# Mutations in an antibody Fv directed at a Dyadobacter helix-turn-helix regulator

Target, a helix-turn-helix transcriptional regulator from Dyadobacter (possibly one domain of it): MNIIASNLLTKREEKRLTQAYLAYLSGMSQPNYSDIERGKTRPSIDQLKKFAEILDVTVDELISESKKQKKPQVRASSKKPREKQSTLIRVIEEKNNYIKKLENELAILRKKED

Starting antibody Fv, heavy and light variable domains: VH: QVQLQESGPGLVAPSQSLSITCTVSGFSLSGHAVNWVRQPPGKGLEWLGMILIDGDTEYNSALKSRLSISKDNSKSQVFLKMNSLHTDDTARYYCARQEGAALDYWGQGTTLTVSS VL: DIVLTQSPASLSASVGETVTITCRASGNIEDRVAWYQQKQGKSPQLLVYYTDKLADGVPSRFSGSGSGTQYSLKINSLQPDDFGSYYCQHIMSLPATFGGGTKLEIK

Predicted starting complex, target first:
């Protein structure tokens, strides 16, 4: 697993985009994007720039290890927060989806290790 | 200066095939997907399909059995083929560059008339 | 498949008026709506992308808004050059689709 793949997964799930959506927004097929997000292939610099724009992050955020989880951090965002309760519901959904994804990845990796 | 330009036959008989070439400049087909869109006279825009940077294609499901999109990156050309033409296929045909969730540059279009 | 329903289908307005065109999606398109202007006899041109971002060279009297399934294009202080057809589009799922269009005519 590489840092770019891990950051892409995390940022895509935070935005609640499917792999298919992110792939087509970046002009590629879903299997091609899936290979990048699983670490099988490395994206080009041009692809990274597209992913960063779609995900509303910097390229540096995609290539760098996550620091500590510090709130609050000033980040560029094109979307306005919705109602406070709606924002909390989205955060809960994103965390639940991320947990399920990690559980699935762990199951796959442990099966291969065995 | 990004440009796209369509070139096609103009007039074709029913049951024949259409072949239109989109020639692009100012960008690489390895960096952007290209979409095909048509517009019948006096009507709205209809998405036909796209070719992705990796060469995979997606098509309008209603037309999929008759459409084929391909490209040649080295010639900066995208090709649209449509078989078994009907008079209802009479339209202006556009190619357009995809940037994110939008088509940011369009060709001027080429008119296809399907008439006996 | 996501269907985009534009309204109104046609609209008559005078120079100087403000008009609003709406685009309703059958499913959430995550603010990835684009708007195109097509003048008579010309190719479509991108006006707005990502719901509210103006394409280069587009006057600020155009604005986009919306979220979820409901999106709008607003044109303040109509100019003679603004008459034509307007289309919304998404590429978030396949098939990519356009709204049915709105023809804006001078009153």
């Amino acid at each position: 697993m590489n840092i770019i793949a891990s950051n892409l997964l995390t940022k895509r799930e935070e935005k609640r985009l499917t792999q298919a959506y992110l792939a087509y927004l970046s002009g590629m097929s879903q299997p091609n994007y899936s290979d990048i997000e699983r670490g099988k292939t490395r994206p080009s610099i041009d692809q990274l720039k597209k992913f960063a724009e779609i995900l509303d992050v910097t390229v540096d955020e995609l290539i760098s290890e996550s620091k500590k989880q510090k709130k609050p951090q000033v980040r560029a965002s094109s979307k306005k927060p919705r109602e406070k309760q709606s924002t909390l519901i989205r955060v809960i959904e994103e965390k639940n989806n991320y947990i399920k994804k990690l559980e699935n990845e762990l199951a796959i990796l442990r099966k291969k290790e065995d | 200066q990004v440009q796209l330009q369509e070139s096609g036959p103009g007039l074709v008989a029913p049951s024949q095939s259409l072949s239109i070439t989109c020639t692009v400049s100012g960008f690489s087909l390895s960096g952007h997907a290209v979409n095909w869109v048509r517009q019948p006279p006096g009507k709205g825009l209809e998405w036909l399909g796209m070719i992705l940077i990796d060469g995979d294609t997606e098509y309008n499901s209603a037309l999929k059995s008759r459409l084929s999109i391909s490209k040649d990156n080295s010639k900066s050309q995208v090709f649209l083929k449509m078989n078994s033409l009907h008079t209802d296929d009479t339209a202006r045909y556009y190619c357009a560059r995809q940037e994110g969730a939008a088509l940011d540059y369009w060709g001027q279009g080429t008119t296809l008339t399907v008439s006996s | 498949d996501i269907v985009l329903t534009q309204s109104p289908a046609s609209l008559s307005a005078s120079v100087g008026e403000t008009v609003t065109i709406t685009c309703r999606a059958s499913g959430n398109i995550e603010d990835r709506v684009a708007w195109y202007q097509q003048k008579q006899g010309k190719s479509p041109q991108l006006l707005v992308y990502y719901t509210d971002k103006l394409a280069d060279g587009v006057p600020s009297r155009f604005s986009g808004s919306g979220s979820g399934t409901q999106y709008s294009l607003k044109i303040n202080s109509l100019q003679p050059d603004d008459f034509g057809s307007y289309y919304c589009q998404h590429i978030m799922s396949l098939p990519a689709t356009f709204g049915g269009g709105t023809k804006l005519e001078i009153k």

The site centres on target Y21, Y24 and L25, which lie in a helix, and the G27-M28-S29 loop that follows. Target N32, K50 and E53 sit in helices nearby. In the starting design, heavy CDR-H2 lies along the loop, CDR-H3 and light CDR-L3 meet the tyrosine-bearing helix, CDR-H1 reaches target K50, and CDR-L1 approaches target K79 and R82.

Every structure and binding effect described here is computed, not measured. Numbering is sequential along each chain, and antibody residues are labelled heavy or light.

## Trial 1: heavy G31N and light L94W

The combination of heavy G31N and light L94W is predicted to underperform the running best, here the starting design. Heavy G31 in CDR-H1 makes a backbone hydrogen bond to target K50, and light L94 in CDR-L3 packs against target Y24. The variant has no reliable modelled pose. Both mutations add bulk at the interface, so crowding is plausible, but neither can be singled out. Both are dropped.

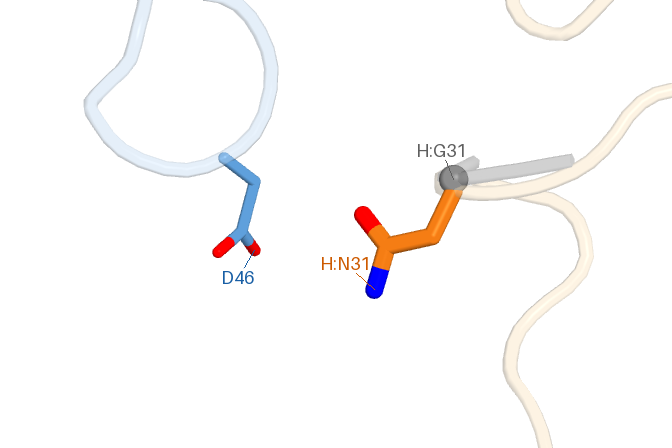
Heavy G31N near target D46, with the old side chain in gray, the new one in orange and target residues in blue. Dashes in these pictures mark polar contacts in a single prediction; the discussion ignores those that don't recur across predictions.

## Trial 2: heavy L52F

Heavy L52F is a large predicted gain for binding. The CDR-H2 leucine contacts target Y24, G27, M28 and S29. Phenylalanine keeps the loop contacts and gives up Y24, and the pose shifts. Heavy A33 now rests on target G27, while heavy M50 and Q98 pack against Y24. Heavy E58 loses its hydrogen bond to Y24, and heavy E99 is no longer close to the like-charged target E53.

Glycine leaves the backbone exposed, so a flat ring may fit this loop better than a branched side chain does. The new packing around it may also contribute. This variant becomes the running best.

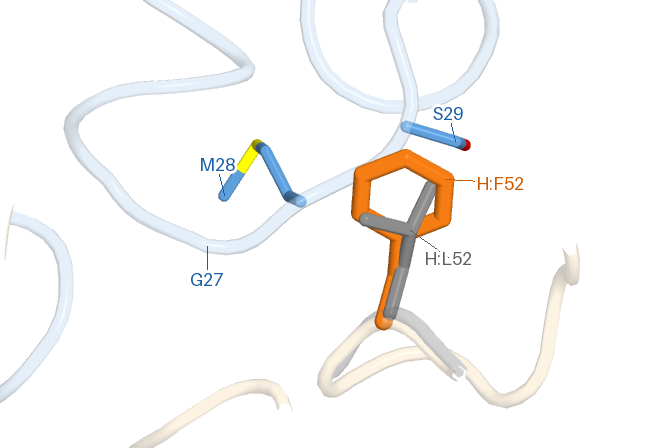
Heavy L52F with target G27, M28 and S29.

## Trial 3: heavy D54A and heavy A101R

Against the target, the form with heavy D54A and A101R is predicted to perform far worse than the running best. Heavy D54 in CDR-H2 hydrogen-bonds to target S29, including its backbone, and to target N32. Heavy A101 in CDR-H3 only grazes target Y21, Y24 and L25.

No dependable pose emerges for the variant. Alanine cannot supply the aspartate's hydrogen bonds, and arginine brings a long, charged group to a largely hydrophobic patch. Either could account for the loss, and neither is kept.

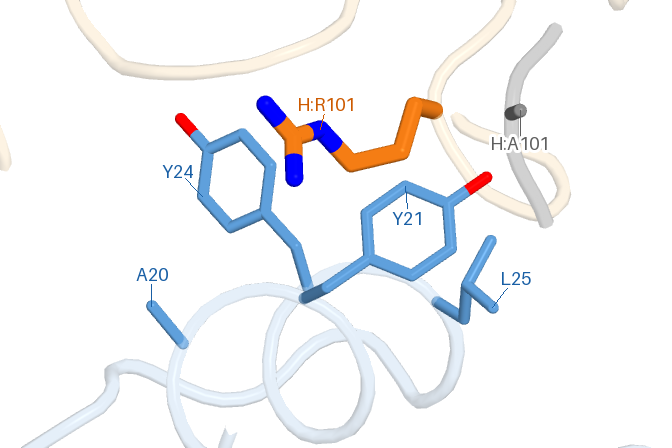
Heavy A101R with target A20, Y21, Y24 and L25.

## Trial 4: heavy Q98E

With heavy Q98E in this binder, predicted binding goes down sharply. The CDR-H3 glutamine packs against target Y24 and hydrogen-bonds to its backbone, whereas the glutamate variant cannot be placed with confidence. The side chains are almost identical in shape, which points to chemistry as the cause. Glutamate lacks the amide's hydrogen-bond donor and probably pays a penalty for burying its charge. Heavy Q98 stays.

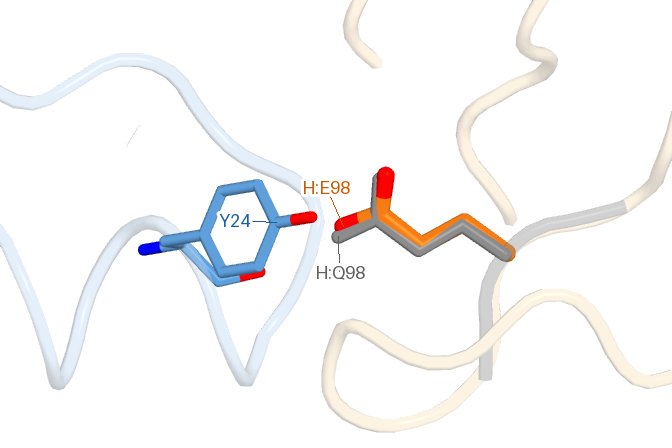
Heavy Q98E with target Y24.

## Trial 5: heavy Q98D and heavy E99L

Heavy Q98D together with E99L is predicted to fall far short of the running best. Aspartate replaces the glutamine that bonds to target Y24, and leucine replaces a CDR-H3 glutamate that only brushes target K50. Again the pose is uncertain. The result fits the inference from trial 4 that an acid is unsuitable at heavy position 98, although the leucine may share responsibility. Both mutations are discarded.

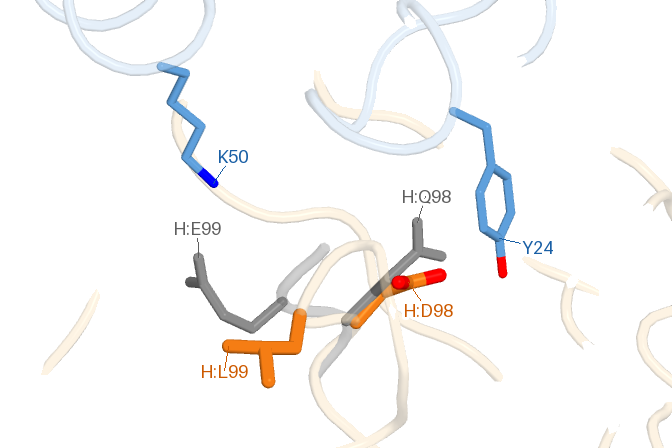
Heavy Q98D and E99L with target Y24 and K50.

## Trial 6: heavy G100A

Heavy G100A is a predicted gain for binding. Before and after the mutation, this CDR-H3 position makes only marginal contact with target Y24 and L25. The pose shifts and brings heavy E99 close to target E53 again, a pairing that would normally be repulsive. The contacts therefore do not explain the gain, though replacing glycine may steady the loop. The variant, now carrying heavy F52 and A100, becomes the running best.

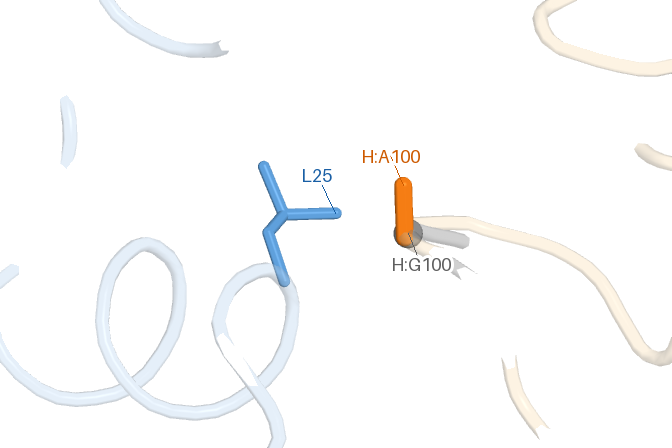
Heavy G100A with target L25.

## Trial 7: light S93N

The light S93N form is predicted to perform far worse against the target than the running best. Neither serine nor asparagine at this CDR-L3 position holds a persistent contact with the target. The pose shifts and heavy E99 leaves the vicinity of target E53, but nothing in the contacts accounts for so large a loss. Light S93 is retained.

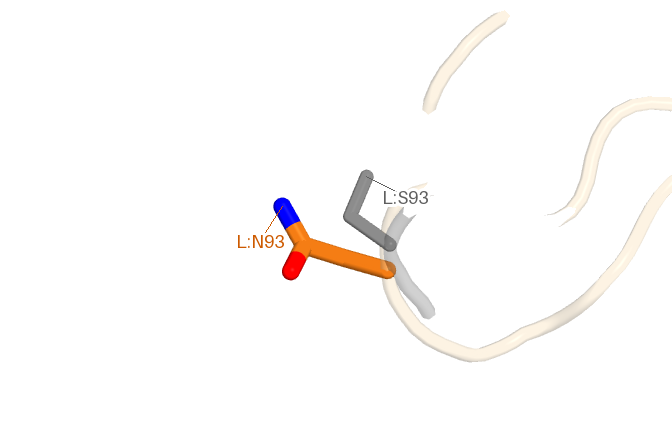
Light S93N, with no target residue close enough to be drawn.

## Trial 8: heavy A100R and light I91T

When heavy A100R and light I91T are made together, predicted binding goes up. Heavy A100 only skims target Y24 and L25, whereas the arginine packs against target E53 and I54 in a shifted pose. In CDR-L3, light I91 contacts target Y21 and Y24, and the smaller threonine keeps only Y24.

Arginine's long aliphatic stem suits the isoleucine, and its positive charge may ease the approach to E53, although no salt bridge is seen. Neither mutation is tested alone, so the gain belongs to the pair. Both enter the running best.

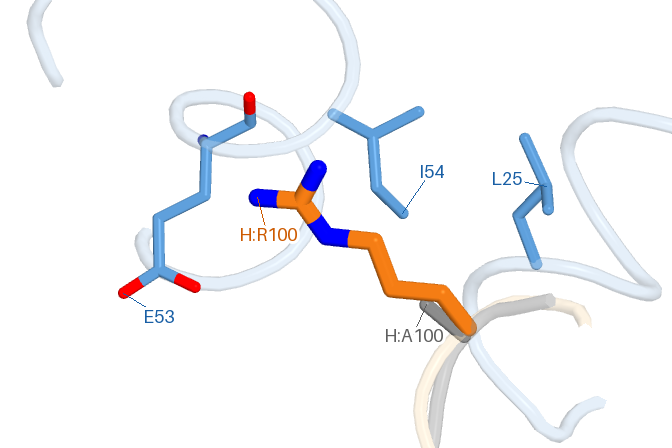
Heavy A100R with target L25, E53 and I54.

## Trial 9: heavy G31S

Heavy G31S is predicted to match the running best. Serine preserves the backbone hydrogen bond that glycine makes to target K50. That bond needs no side chain, which probably explains why a small addition has so little effect. The running best keeps heavy G31.

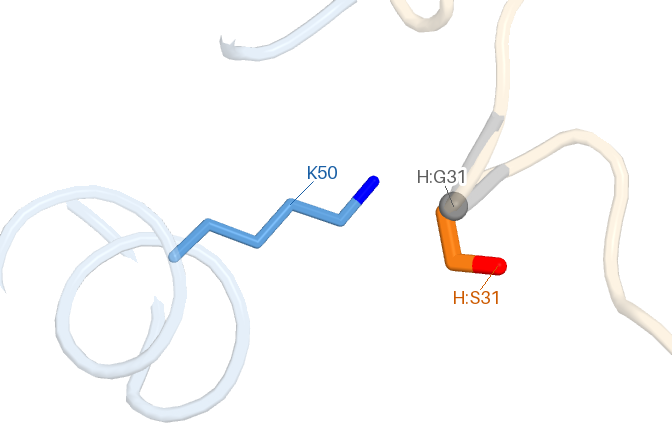
Heavy G31S with target K50.

## Trial 10: heavy G31S and heavy H32N

Heavy G31S combined with H32N is predicted to be binding-neutral. The backbone bond from heavy position 31 to target K50 persists, and asparagine at heavy position 32 touches K50 as lightly as histidine does. Since G31S alone is neutral, H32N appears to change little. Neither is adopted.

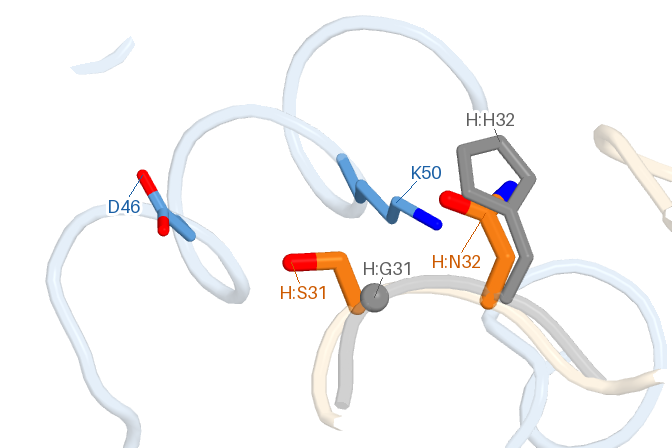
Heavy G31S and H32N with target D46 and K50.

## Trial 11: heavy D56N

Against the target, the heavy D56N form is predicted to perform on a par with the running best. The pose shifts, but the CDR-H2 asparagine packs against target S29 and hydrogen-bonds to it, as the aspartate does. A serine hydroxyl can pair with either an acid or an amide, so the charge seems dispensable here. Heavy D56 remains.

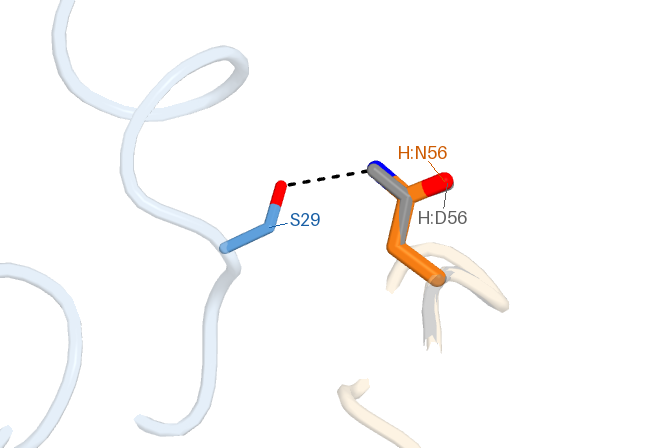
Heavy D56N with target S29.

## Trial 12: heavy E99A

If heavy E99A is introduced, predicted binding goes down. The glutamate lies near the like-charged target E53, and the alanine has no lasting target contact. Removing a repulsion would be expected to help, so these contacts do not explain the loss. The glutamate may support the shape of CDR-H3 or offset nearby positive charge, such as target K50. It is kept.

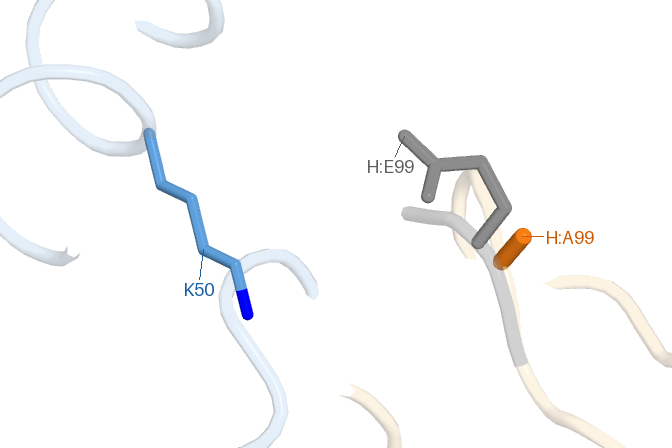
Heavy E99A with target K50.

## Trial 13: heavy M50F and light R32M

The pairing of heavy M50F and light R32M is predicted to underperform the running best by a wide margin. Heavy M50 in CDR-H2 packs against target Y24, and light R32 in CDR-L1 against target Y21. The variant yields no trustworthy pose. A rigid ring may not fit where the flexible methionine lies, and light M32 lacks the guanidinium group that can interact favorably with a tyrosine ring. The two effects cannot be separated, and both mutations are set aside.

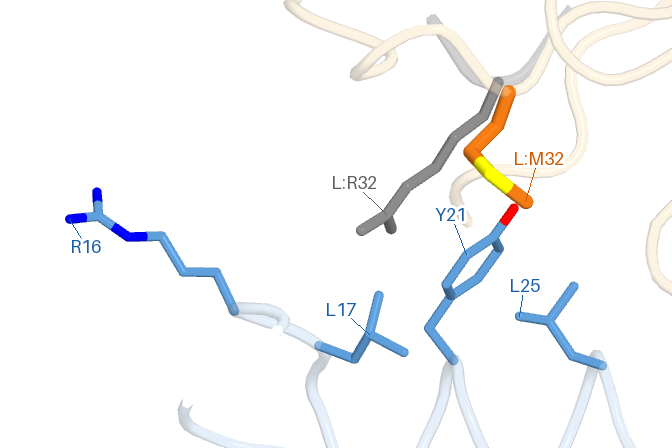
Light R32M with target R16, L17, Y21 and L25.

## Trial 14: heavy G31S and light M92T

Heavy G31S with light M92T is computed to be neutral for binding. The serine again keeps the backbone bond to target K50. Light M92 in CDR-L3 contacts target Y21 and L25 in the starting design, but has no stable target contact in the running best, and neither does threonine. This probably explains the tolerance. The running best is unchanged.

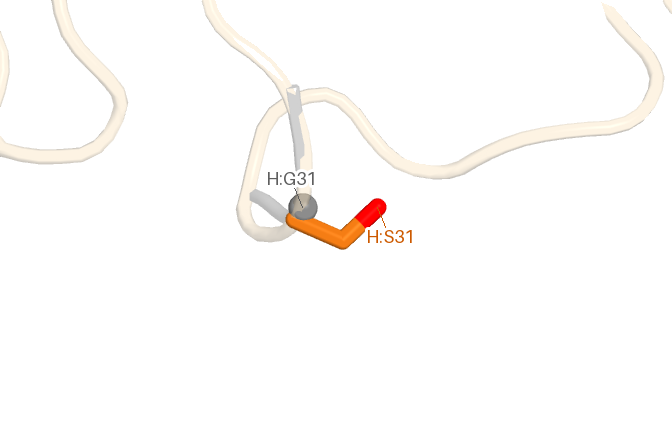
Heavy G31S, with no target residue close enough to be drawn.

## Trial 15: light A96P

The light A96P form is predicted to perform about as well as the running best. Alanine and proline both sit at the edge of contact with target Y24. CDR-L3 appears to accommodate the proline's restricted backbone without gaining useful packing. Light A96 stays.

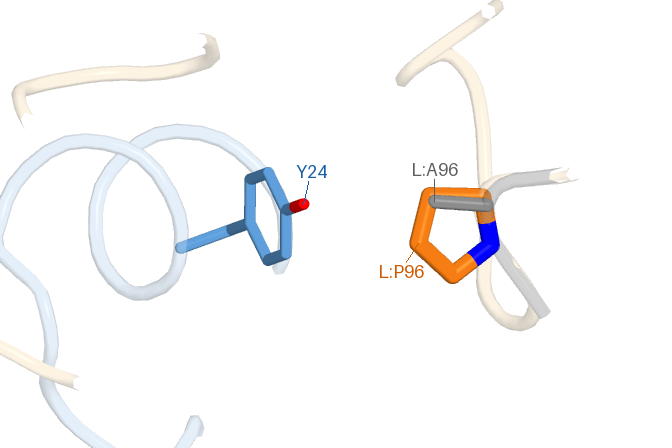
Light A96P with target Y24.

## Trial 16: light R32Y

With light R32Y, predicted binding drops steeply. Tyrosine still packs against target Y21, but the pose shifts, so keeping that contact is not enough. This mutation and light R32M in trial 13 both remove a positive charge, which suggests that arginine's charge or shape matters here. Light R32 is retained.

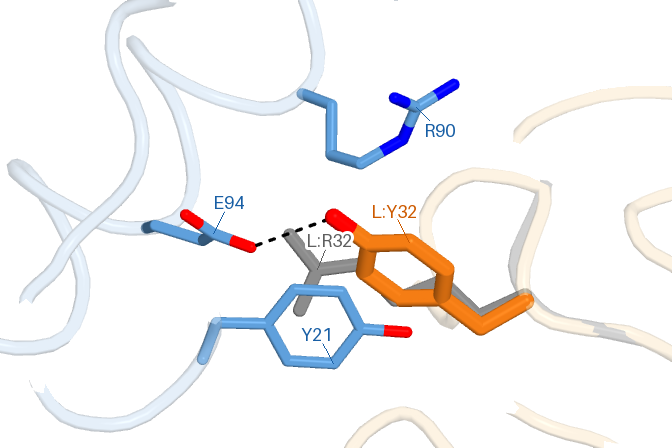
Light R32Y with target Y21, R90 and E94.

## Trial 17: heavy D56N and light S93N

Heavy D56N together with light S93N is predicted to match the running best. Heavy N56 maintains the hydrogen bond and packing with target S29, and light position 93 has no regular target contact with either side chain.

The large predicted loss from light S93N in trial 7 does not recur. This variant also carries heavy N56, heavy R100 and light T91, so the effect may depend on background, though the contacts do not show how. Neither mutation is carried forward.

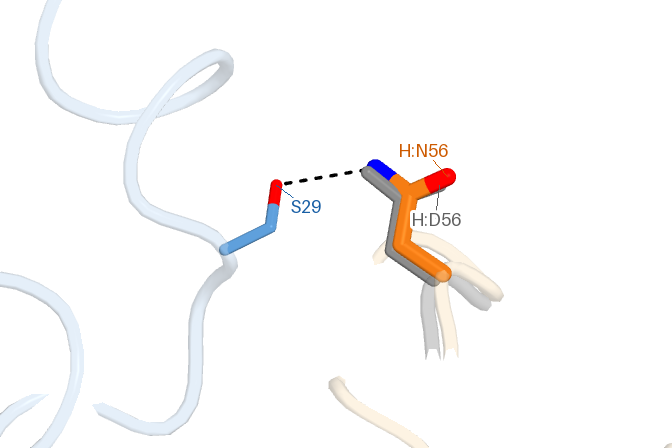
Heavy D56N with target S29.

## The final design

The best design overall is the variant from trial 8: VH: QVQLQESGPGLVAPSQSLSITCTVSGFSLSGHAVNWVRQPPGKGLEWLGMIFIDGDTEYNSALKSRLSISKDNSKSQVFLKMNSLHTDDTARYYCARQERAALDYWGQGTTLTVSS VL: DIVLTQSPASLSASVGETVTITCRASGNIEDRVAWYQQKQGKSPQLLVYYTDKLADGVPSRFSGSGSGTQYSLKINSLQPDDFGSYYCQHTMSLPATFGGGTKLEIK

It differs from the start by heavy L52F, heavy G100R (by way of alanine) and light I91T. It is predicted to bind far better than the starting design, and its interface is modelled with confidence.

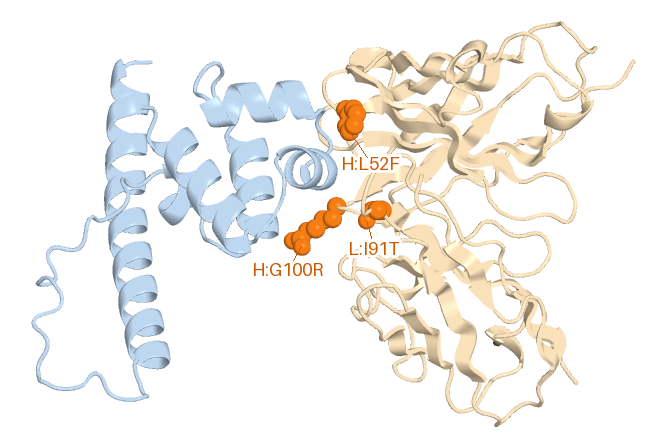
The whole final complex, with the target in pale blue, the binder in pale orange and the side chains that differ from the start as orange spheres.

## What the predictions favor for this target

At the target's G27-M28-S29 loop, the predictions favor an aromatic ring over leucine at heavy position 52. Heavy A33 and I53 pack beside it, and I53 bonds backbone to backbone with target G27. Short polar side chains serve target S29 and N32. Heavy D54 bonds to both, while heavy position 56 takes aspartate or asparagine for its bond to S29.

Target Y24 is the other focus, enclosed by heavy M50, Q98 and A101 and light T91 and L94. The predictions favor a neutral amide at heavy position 98 and arginine at light position 32, against target Y21. Toward the target's K50, E53 and I54, they favor glycine or serine at heavy position 31, glutamate at heavy 99, and arginine at heavy 100, the last tested only alongside light T91.

The clearest things to avoid are an acid at heavy position 98, tyrosine at light position 32 and alanine at heavy position 99, even though that alanine removes an apparent charge conflict. Larger side chains around target Y24 also warrant caution, although heavy M50F, heavy A101R and light L94W each lose predicted binding only in company with another mutation. Peripheral positions such as heavy 32 and light 92 and 96 tolerate the mutations tried, but light S93N shows that a residue away from the target can still alter the prediction.